Designing a minibinder for the RCK C-terminal domain of MthK

A binder at this site had to cover a β-sheet face rich in isoleucine, leucine and methionine while accommodating the charged side chains and exposed backbone around its rim. The target was the RCK C-terminal domain of MthK, a calcium-gated potassium channel from Methanothermobacter thermautotrophicus. All structures were predicted, and effects on binding were computed from their interfaces rather than measured.

Target sequence: VQDVLAEESTRRMVEVPIPEGSKLEGVSVLDADIHDVTGVIIIGVGRGDELIIDPPRDYSFRAGDIILGIGKPEEIERLKNYISA

Starting 66-residue minibinder: PKTMEFLQFLDENGLEDEDFENEDIIKKQLRKVFPYTDLDEELAKEFAEIVKELGKDYLEEKKLAQ

The predicted pose of the binder on its target:
């Protein structure tokens, strides 16, 4: 049986909200070090109606921010766990 | 959705509609947009593939909105 387009090892683009009470509240992009911690590549951060592409290293996360990122399923799960309260 | 806002950003910042079908062009543009993110070759290729796939939906929505 030949699998076509069913390979699930590839990365996906996801939107992951930062919950109230998150460990990342007030933490900078630099200090959170999301890529090294989780493997997820951060594309941008949504805050309200804005999308900040490639946020600067001194950008500090807030509850309610939406992380737009790319990662494999397991990396996305690590991100969700990392940002949980 | 933030995904479509990102594609709109790419459209407004260097990609032509026809470029959304060309992974090599997308990859080069992604490297320009993300100068601070270290995109190795494997990651850049996968990122471009994702943009290409999502670009189909984005272009269709753009057409319907006009």
């Amino acid at each position: 049986v030949q699998d076509v387009l069913a390979e699930e090892s590839t990365r996906r683009m996801v939107e992951v909200p930062i919950p109230e009470g998150s460990k990342l509240e007030g933490v900078s992009v630099l200090d959170a070090d999301i890529h090294d911690v989780t493997g997820v590549i951060i594309i941008g951060v949504g805050r309200g109606d804005e999308l900040i592409i490639d946020p600067p290293r001194d950008y500090s996360f807030r509850a309610g921010d939406i992380i737009l990122g790319i990662g494999k399923p397991e990396e996305i799960e690590r991100l969700k766990n990392y940002i949980s309260a | 959705p933030k995904t479509m806002e990102f594609l709109q950003f790419l459209d407004e910042n260097g990609l032509e509609d026809e470029d959304f079908e060309n992974e090599d062009i997308i990859k080069k543009q992604l490297r320009k947009v993300f100068p601070y993110t270290d995109l190795d070759e494997e990651l850049a290729k996968e990122f471009a593939e994702i943009v290409k796939e999502l670009g189909k939906d984005y272009l269709e929505e753009k057409k319907l909105a006009q």

The binder met the sheet with helix 1, helix 4 and the loop preceding helix 4. Each trial mutated the best design so far, called the parent.

Trial 1 made E46W in helix 4, replacing a glutamate that formed a salt bridge with the target's Arg11. The variant was inferior by the score and was dropped. Tryptophan lay against target Glu7, Glu8, Ser9 and Arg11 and hydrogen-bonded to Glu8, but the broader contact apparently did not make up for the lost charge pair.

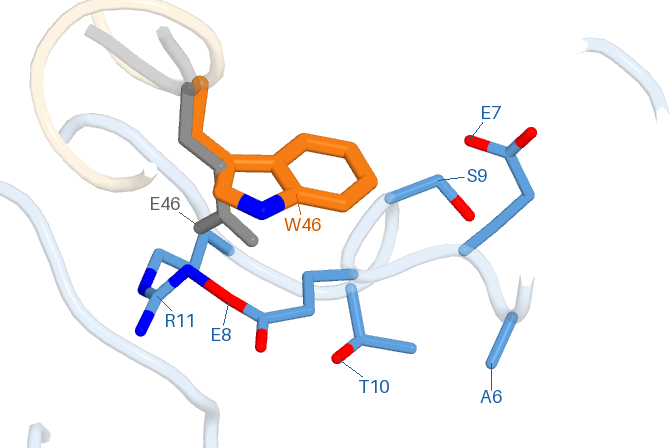
E46W beside target Ala6 through Arg11, with the old side chain gray, the new one orange and target residues blue. The close-ups each come from a single predicted structure, whose polar contacts are dashed; a bond that most other predictions lack is treated as absent in the text.

Trial 2 introduced Y36R in the binder's loop, where tyrosine only grazed target Asp54. The mutation was predicted to boost binding and was carried forward. Arg36 formed a salt bridge with Asp54 and a hydrogen bond to its backbone, while binder Thr37 lost its bond to that residue. Arginine probably suited this polar edge better than tyrosine, though the trial did not separate charge from hydrogen bonding or fit.

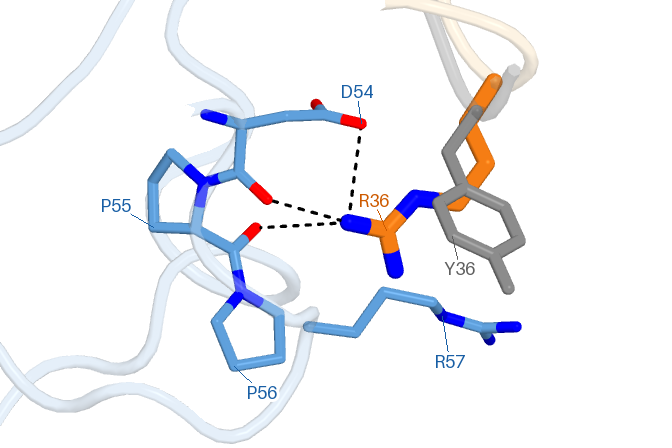
Y36R with target Asp54, Pro55, Pro56 and Arg57.

In trial 3, K2S changed a helix 1 lysine that lay across target Glu15, Gly46, Leu51, Ile66 and Leu68 and hydrogen-bonded to the Gly48 backbone. Predicted binding diminished, so lysine stayed. Serine retained the main-chain bond to Glu15 and contact with Glu15 and Leu68, but reached none of the others. This suggested that the position needed enough side chain to span the patch.

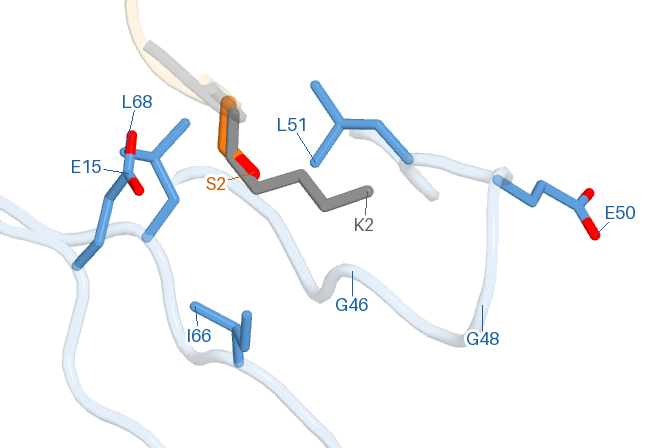
K2S among target Glu15, Gly46, Gly48, Leu51, Ile66 and Leu68.

Trial 4 tested I50M in helix 4, where isoleucine rested against target Arg11, Arg12, Met13 and Ile70. The score was essentially unchanged, and the parent was retained. Methionine touched the same residues, so either hydrophobic shape seemed able to fill the space.

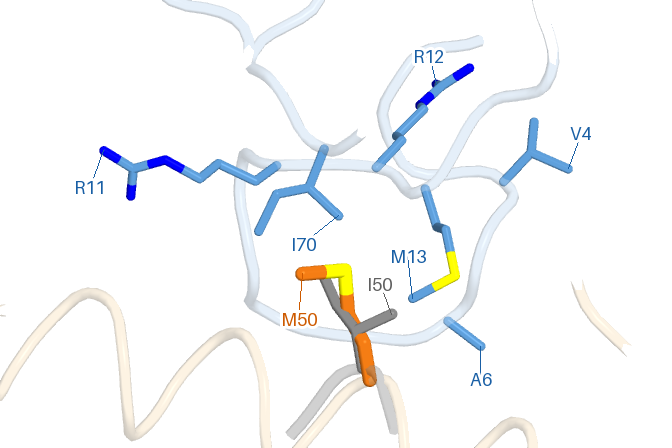
I50M against target Arg11, Arg12, Met13 and Ile70.

Trial 5 combined K2N+F9Y+E46N+F47I. In helix 1, Lys2 spanned the patch beside target Glu15 and Phe9 touched target Ile53. In helix 4, Glu46 paired with target Arg11 and Phe47 covered target Ile43 and Ile70. The combination was far inferior by the score and was discarded. Asn2 hydrogen-bonded to Glu15 but lost target Gly46, Gly48 and Ile66, and Asn46 replaced the salt bridge with a hydrogen bond. Tyr9 and Ile47 kept their hydrophobic partners, while binder Arg36 lost its salt bridge. Shorter reach and lost charge pairs may have added up, but no single mutation could be blamed.

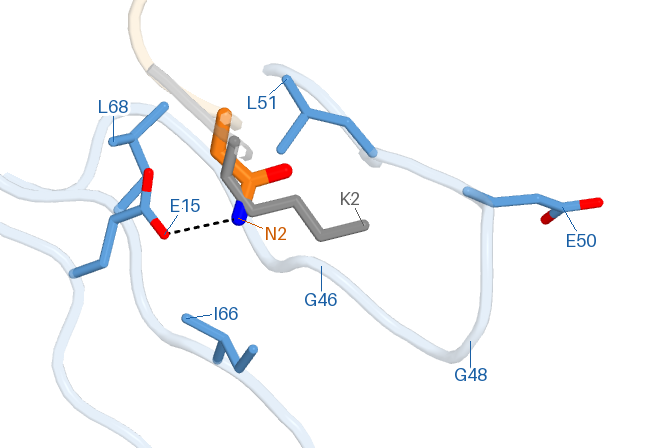
K2N with target Glu15, Gly46, Gly48, Leu51, Ile66 and Leu68.

Trial 6, F34Y, added a hydroxyl to a loop phenylalanine that contacted target Ile43, Ile53 and Asp54. It was predicted to diminish binding slightly and was not kept. Tyrosine preserved those contacts and hydrogen-bonded to the Ile43 backbone, but helix 4 lost some contact with target Arg11 and Ile41. Accommodating the hydroxyl may have shifted how the binder sat.

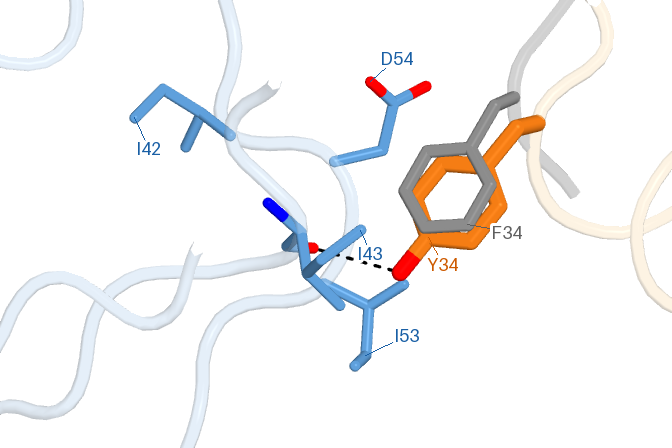
F34Y beside target Ile42, Ile43, Ile53 and Asp54.

Trial 7 made T3I+D11E+R36Y+G55A. Thr3 in helix 1 touched target Met13 and hydrogen-bonded to target Glu15, and Arg36 paired with target Asp54. The binder's Asp11 and Gly55, in helices 1 and 4, had no steady target contact. By the score the result was inferior, and the parent stood. Ile3 touched Met13 and Glu15 without the side-chain hydrogen bond, and Tyr36 leaned on target Asp54 and Pro56 without the salt bridge. Undoing trial 2 plausibly contributed, although it was not isolated here.

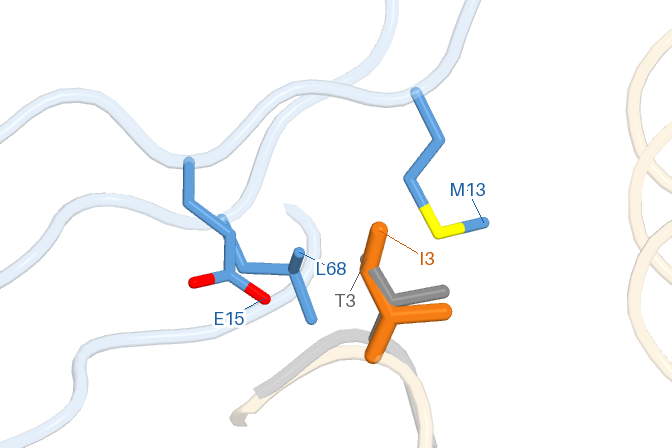
T3I with target Met13, Glu15 and Leu68.

Trial 8 brought together K2R+F34L+R36N+E49K. Lys2 occupied the target's Glu15 patch, Phe34 covered target Ile43, Ile53 and Asp54, Arg36 paired with Asp54, and Glu49 in helix 4 had no lasting partner. The set was predicted to diminish binding and was left behind. Arg2 bonded to the target backbone at Gly48 and Glu50 but lost Leu51 and Leu68. Leu34 no longer reached Ile53, and Asn36 held Asp54 through hydrogen bonds. Reduced hydrophobic coverage was a possible cause, with the individual effects unresolved.

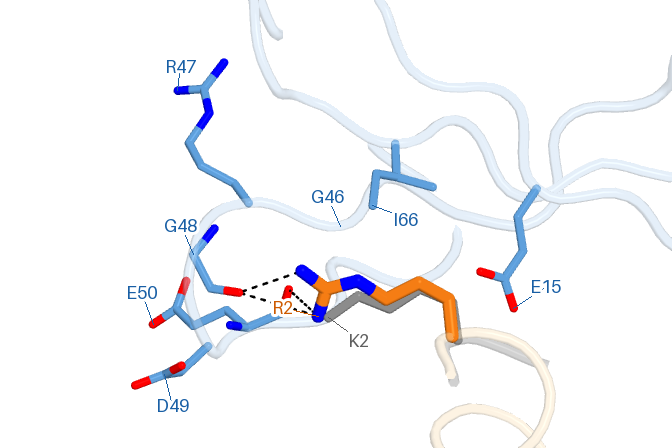
K2R near target Glu15, Gly46 through Glu50, and Ile66.

Trial 9 altered the start of helix 1 with K2Y+T3P, where lysine stretched from target Glu15 to Gly48 and threonine engaged target Met13 and Glu15. The pair was superior by the score and became part of the parent. Tyr2 reproduced the lysine's contacts, including the Gly48 backbone bond. Pro3 gave up the hydrogen bonds to Glu15 but nestled against target Met13, Glu15 and Leu68. The ring may have covered the patch more rigidly, and proline often suits a helix's first turn, but neither mutation was tested alone.

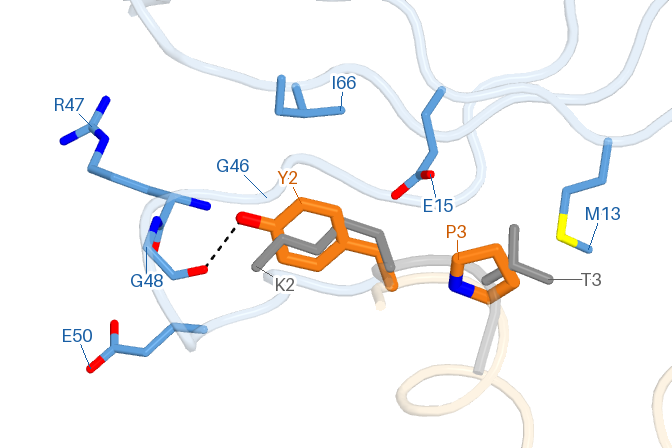
K2Y+T3P with target Met13, Glu15, Gly46, Gly48 and Ile66.

In trial 10, L43V shortened a helix 4 leucine that touched target Arg11 and Ile41. A slight boost in binding was predicted, and valine was adopted. It kept Ile41, lost Arg11 and gained nothing new, so the contacts did not explain the improvement.

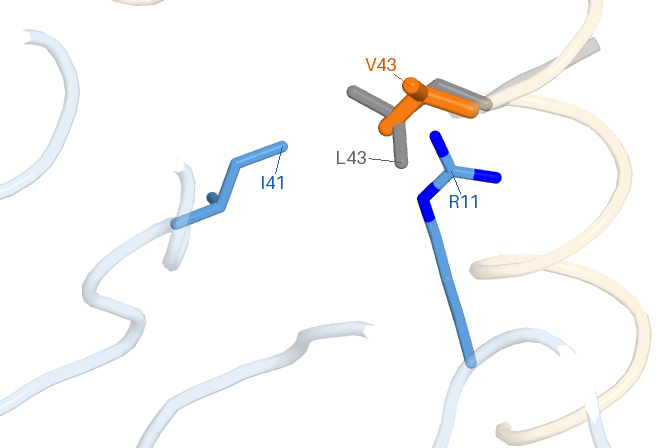
L43V beside target Arg11 and Ile41.

Trial 11 applied F34M+R36W to the loop. Phe34 contacted target Ile43, Ile53 and Asp54, while Arg36 bonded to target Asp54 and Pro55 near the like charge of target Arg57. The variant scored about level with the parent and was not adopted. Met34 lost Ile53, and Trp36 lay against Asp54 with a main-chain hydrogen bond. Relief of charge repulsion and a restored bond from binder Thr37 to Asp54 may have offset the losses.

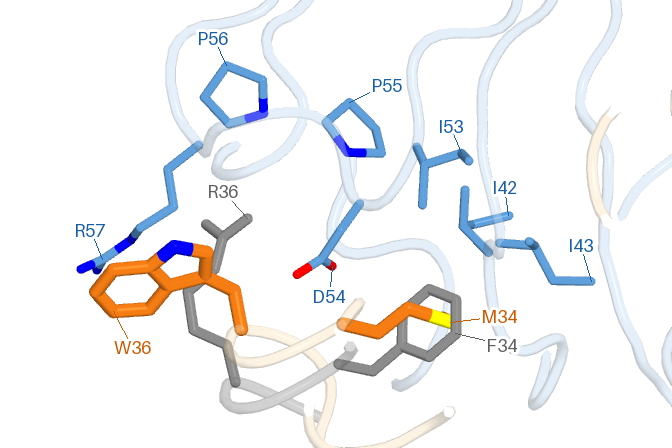
F34M+R36W with target Ile42, Ile43 and Ile53 through Arg57.

Trial 12 paired V33N+E46D. Val33 in helix 3 brushed target Ile53 and Asp54, and Glu46 engaged both the side chain and backbone of target Arg11. Predicted binding hardly moved, leaving the parent in place. Asn33 remained peripheral, while Asp46 kept the salt bridge and hydrogen-bonded to target Ser9, so the shorter acid appeared adequate. Binder Arg36 lost its salt bridge without an evident net cost.

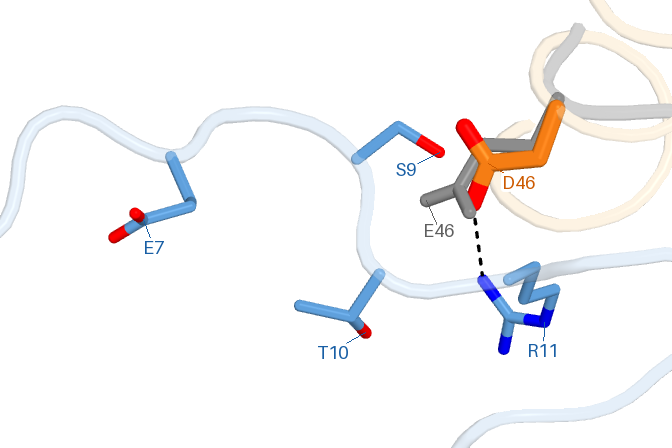
E46D with target Glu7, Ser9, Thr10 and Arg11.

Trial 13 made E46D alone, shortening the same partner of target Arg11. It was neither superior nor inferior by the score, and glutamate stayed. Aspartate lost the bond to the Arg11 backbone but preserved the salt bridge, suggesting that charge mattered more than length here.

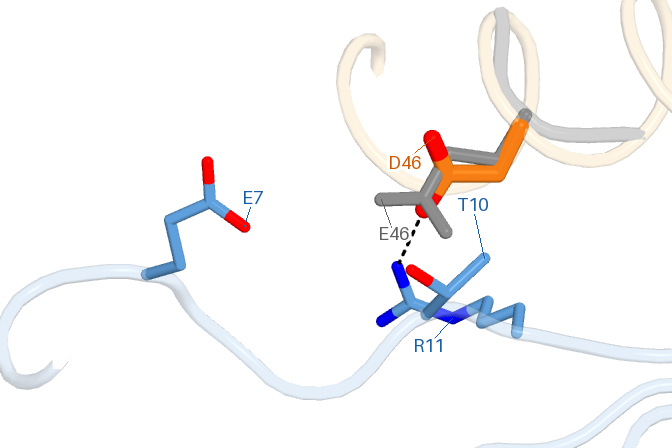
E46D beside target Glu7, Thr10 and Arg11.

Trial 14 introduced E5Q+F9H+F34L+E61L. In helix 1, Glu5 touched target Leu51 and Phe9 touched target Ile53. Phe34 lay over target Ile43, Ile53 and Asp54, and Glu61 in helix 4 made no steady contact. Together the mutations were predicted to boost binding, and all were carried forward. Gln5 added a hydrogen bond to the backbone of target Asp49, His9 kept Ile53, Leu34 kept Ile43 and Asp54, and Leu61 stayed off the interface. Binder Pro35 and Arg36 also settled against Asp54. Removing a negative charge near an acidic target loop may have helped, as may the reseated binder loop, but the credit belonged to the set.

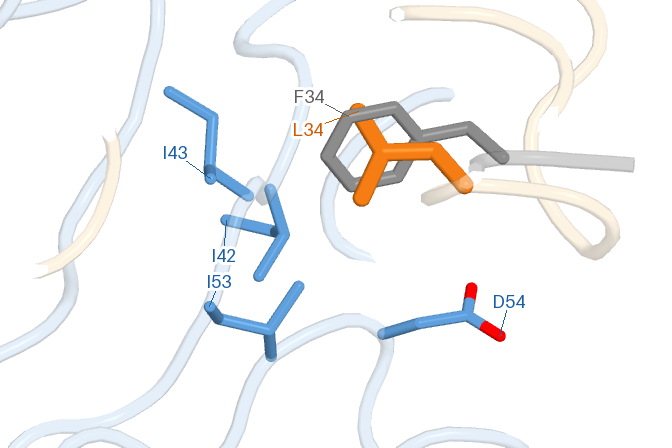
F34L with target Ile42, Ile43, Ile53 and Asp54.

Trial 15 tested E46D in this new parent, where glutamate still held the side chain and backbone of target Arg11. The score was comparable, and the mutation was not retained. Aspartate again kept the salt bridge without the backbone bond, consistent with either acid serving.

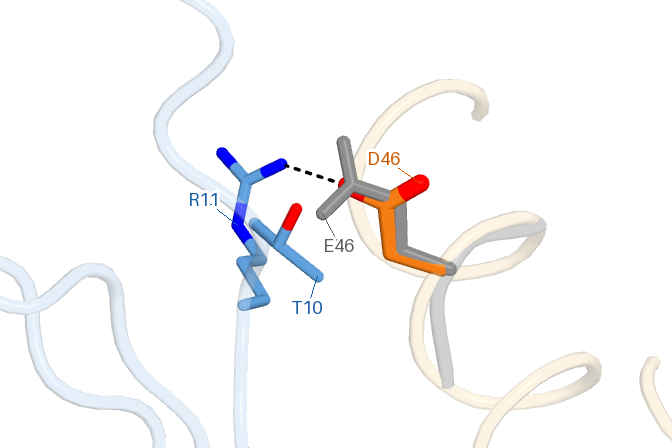
E46D next to target Thr10 and Arg11.

In trial 16, R36N replaced the loop arginine that touched target Asp54 and Pro56 and held Asp54 by a salt bridge and hydrogen bonds. Binding was predicted to stay about the same, so arginine remained. Asn36 hydrogen-bonded to Asp54, and binder Thr37 regained its own bond there. A neutral network could apparently substitute for the charge pair in this background.

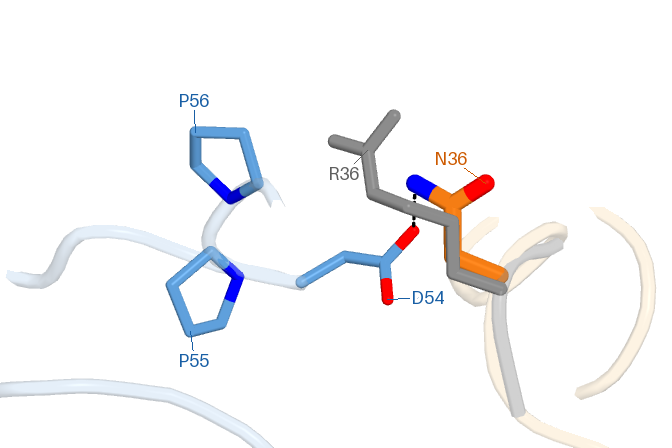
R36N with target Asp54, Pro55 and Pro56.

Trial 17 made P1S+Q5S+I25V+K27E. The N-terminal Pro1 skimmed target Glu15, Gln5 engaged target Asp49 and Leu51, and Ile25 and Lys27 in helix 3 had no persistent target contact. The variant was roughly equal by the score, and the parent was kept. Ser5 retained Leu51 but lost the Asp49 backbone bond, and the other new residues made no steady contact. That bond therefore seemed dispensable, unless another mutation compensated.

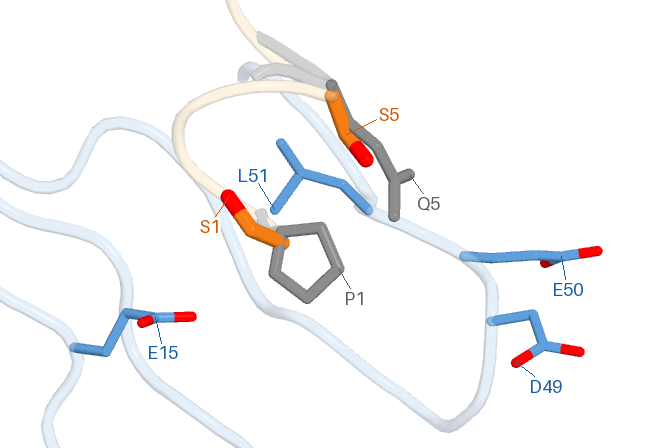
P1S+Q5S with target Glu15, Asp49, Glu50 and Leu51.

The best design came from trial 14 and carried K2Y+T3P+E5Q+F9H+F34L+Y36R+L43V+E61L. It was far superior to the starting design by the score, and its interface was predicted with confidence.

Final sequence: PYPMQFLQHLDENGLEDEDFENEDIIKKQLRKVLPRTDLDEEVAKEFAEIVKELGKDYLELKKLAQ

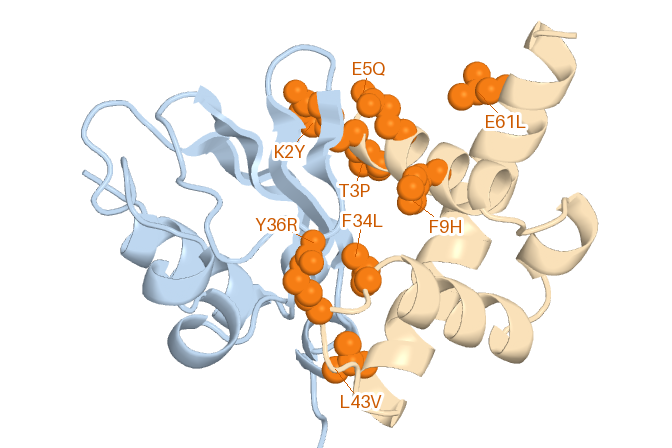
The whole final complex, with the target pale blue, the binder pale orange and side chains that differ from the start as orange spheres.

The predictions favored a hydrophobic center with polar partners at its rim. Binder Phe6 and Phe47 together covered target Ile43, Ile53 and Ile70, and binder Ile50 and Leu54 covered target Met13. Of these positions only 50 was varied alone, and it accepted methionine. Position 2 did best with a long or aromatic side chain that reached the target's Gly48 backbone while covering Leu51, Ile66 and Leu68, especially tyrosine paired with Pro3. Binder Gln5, His9 and Leu34 were favored as a group with Leu61, and valine was slightly preferred at binder position 43.

At the rim, the predictions favored either acid at position 46 opposite target Arg11, and a hydrogen-bonding residue such as arginine or asparagine at 36 opposite target Asp54. They argued against serine at 2, tryptophan at 46, tyrosine at 36 and, mildly, tyrosine at 34. Extra contacts did not reliably raise predicted binding when they came at the expense of existing hydrophobic coverage or the charge pair with Arg11.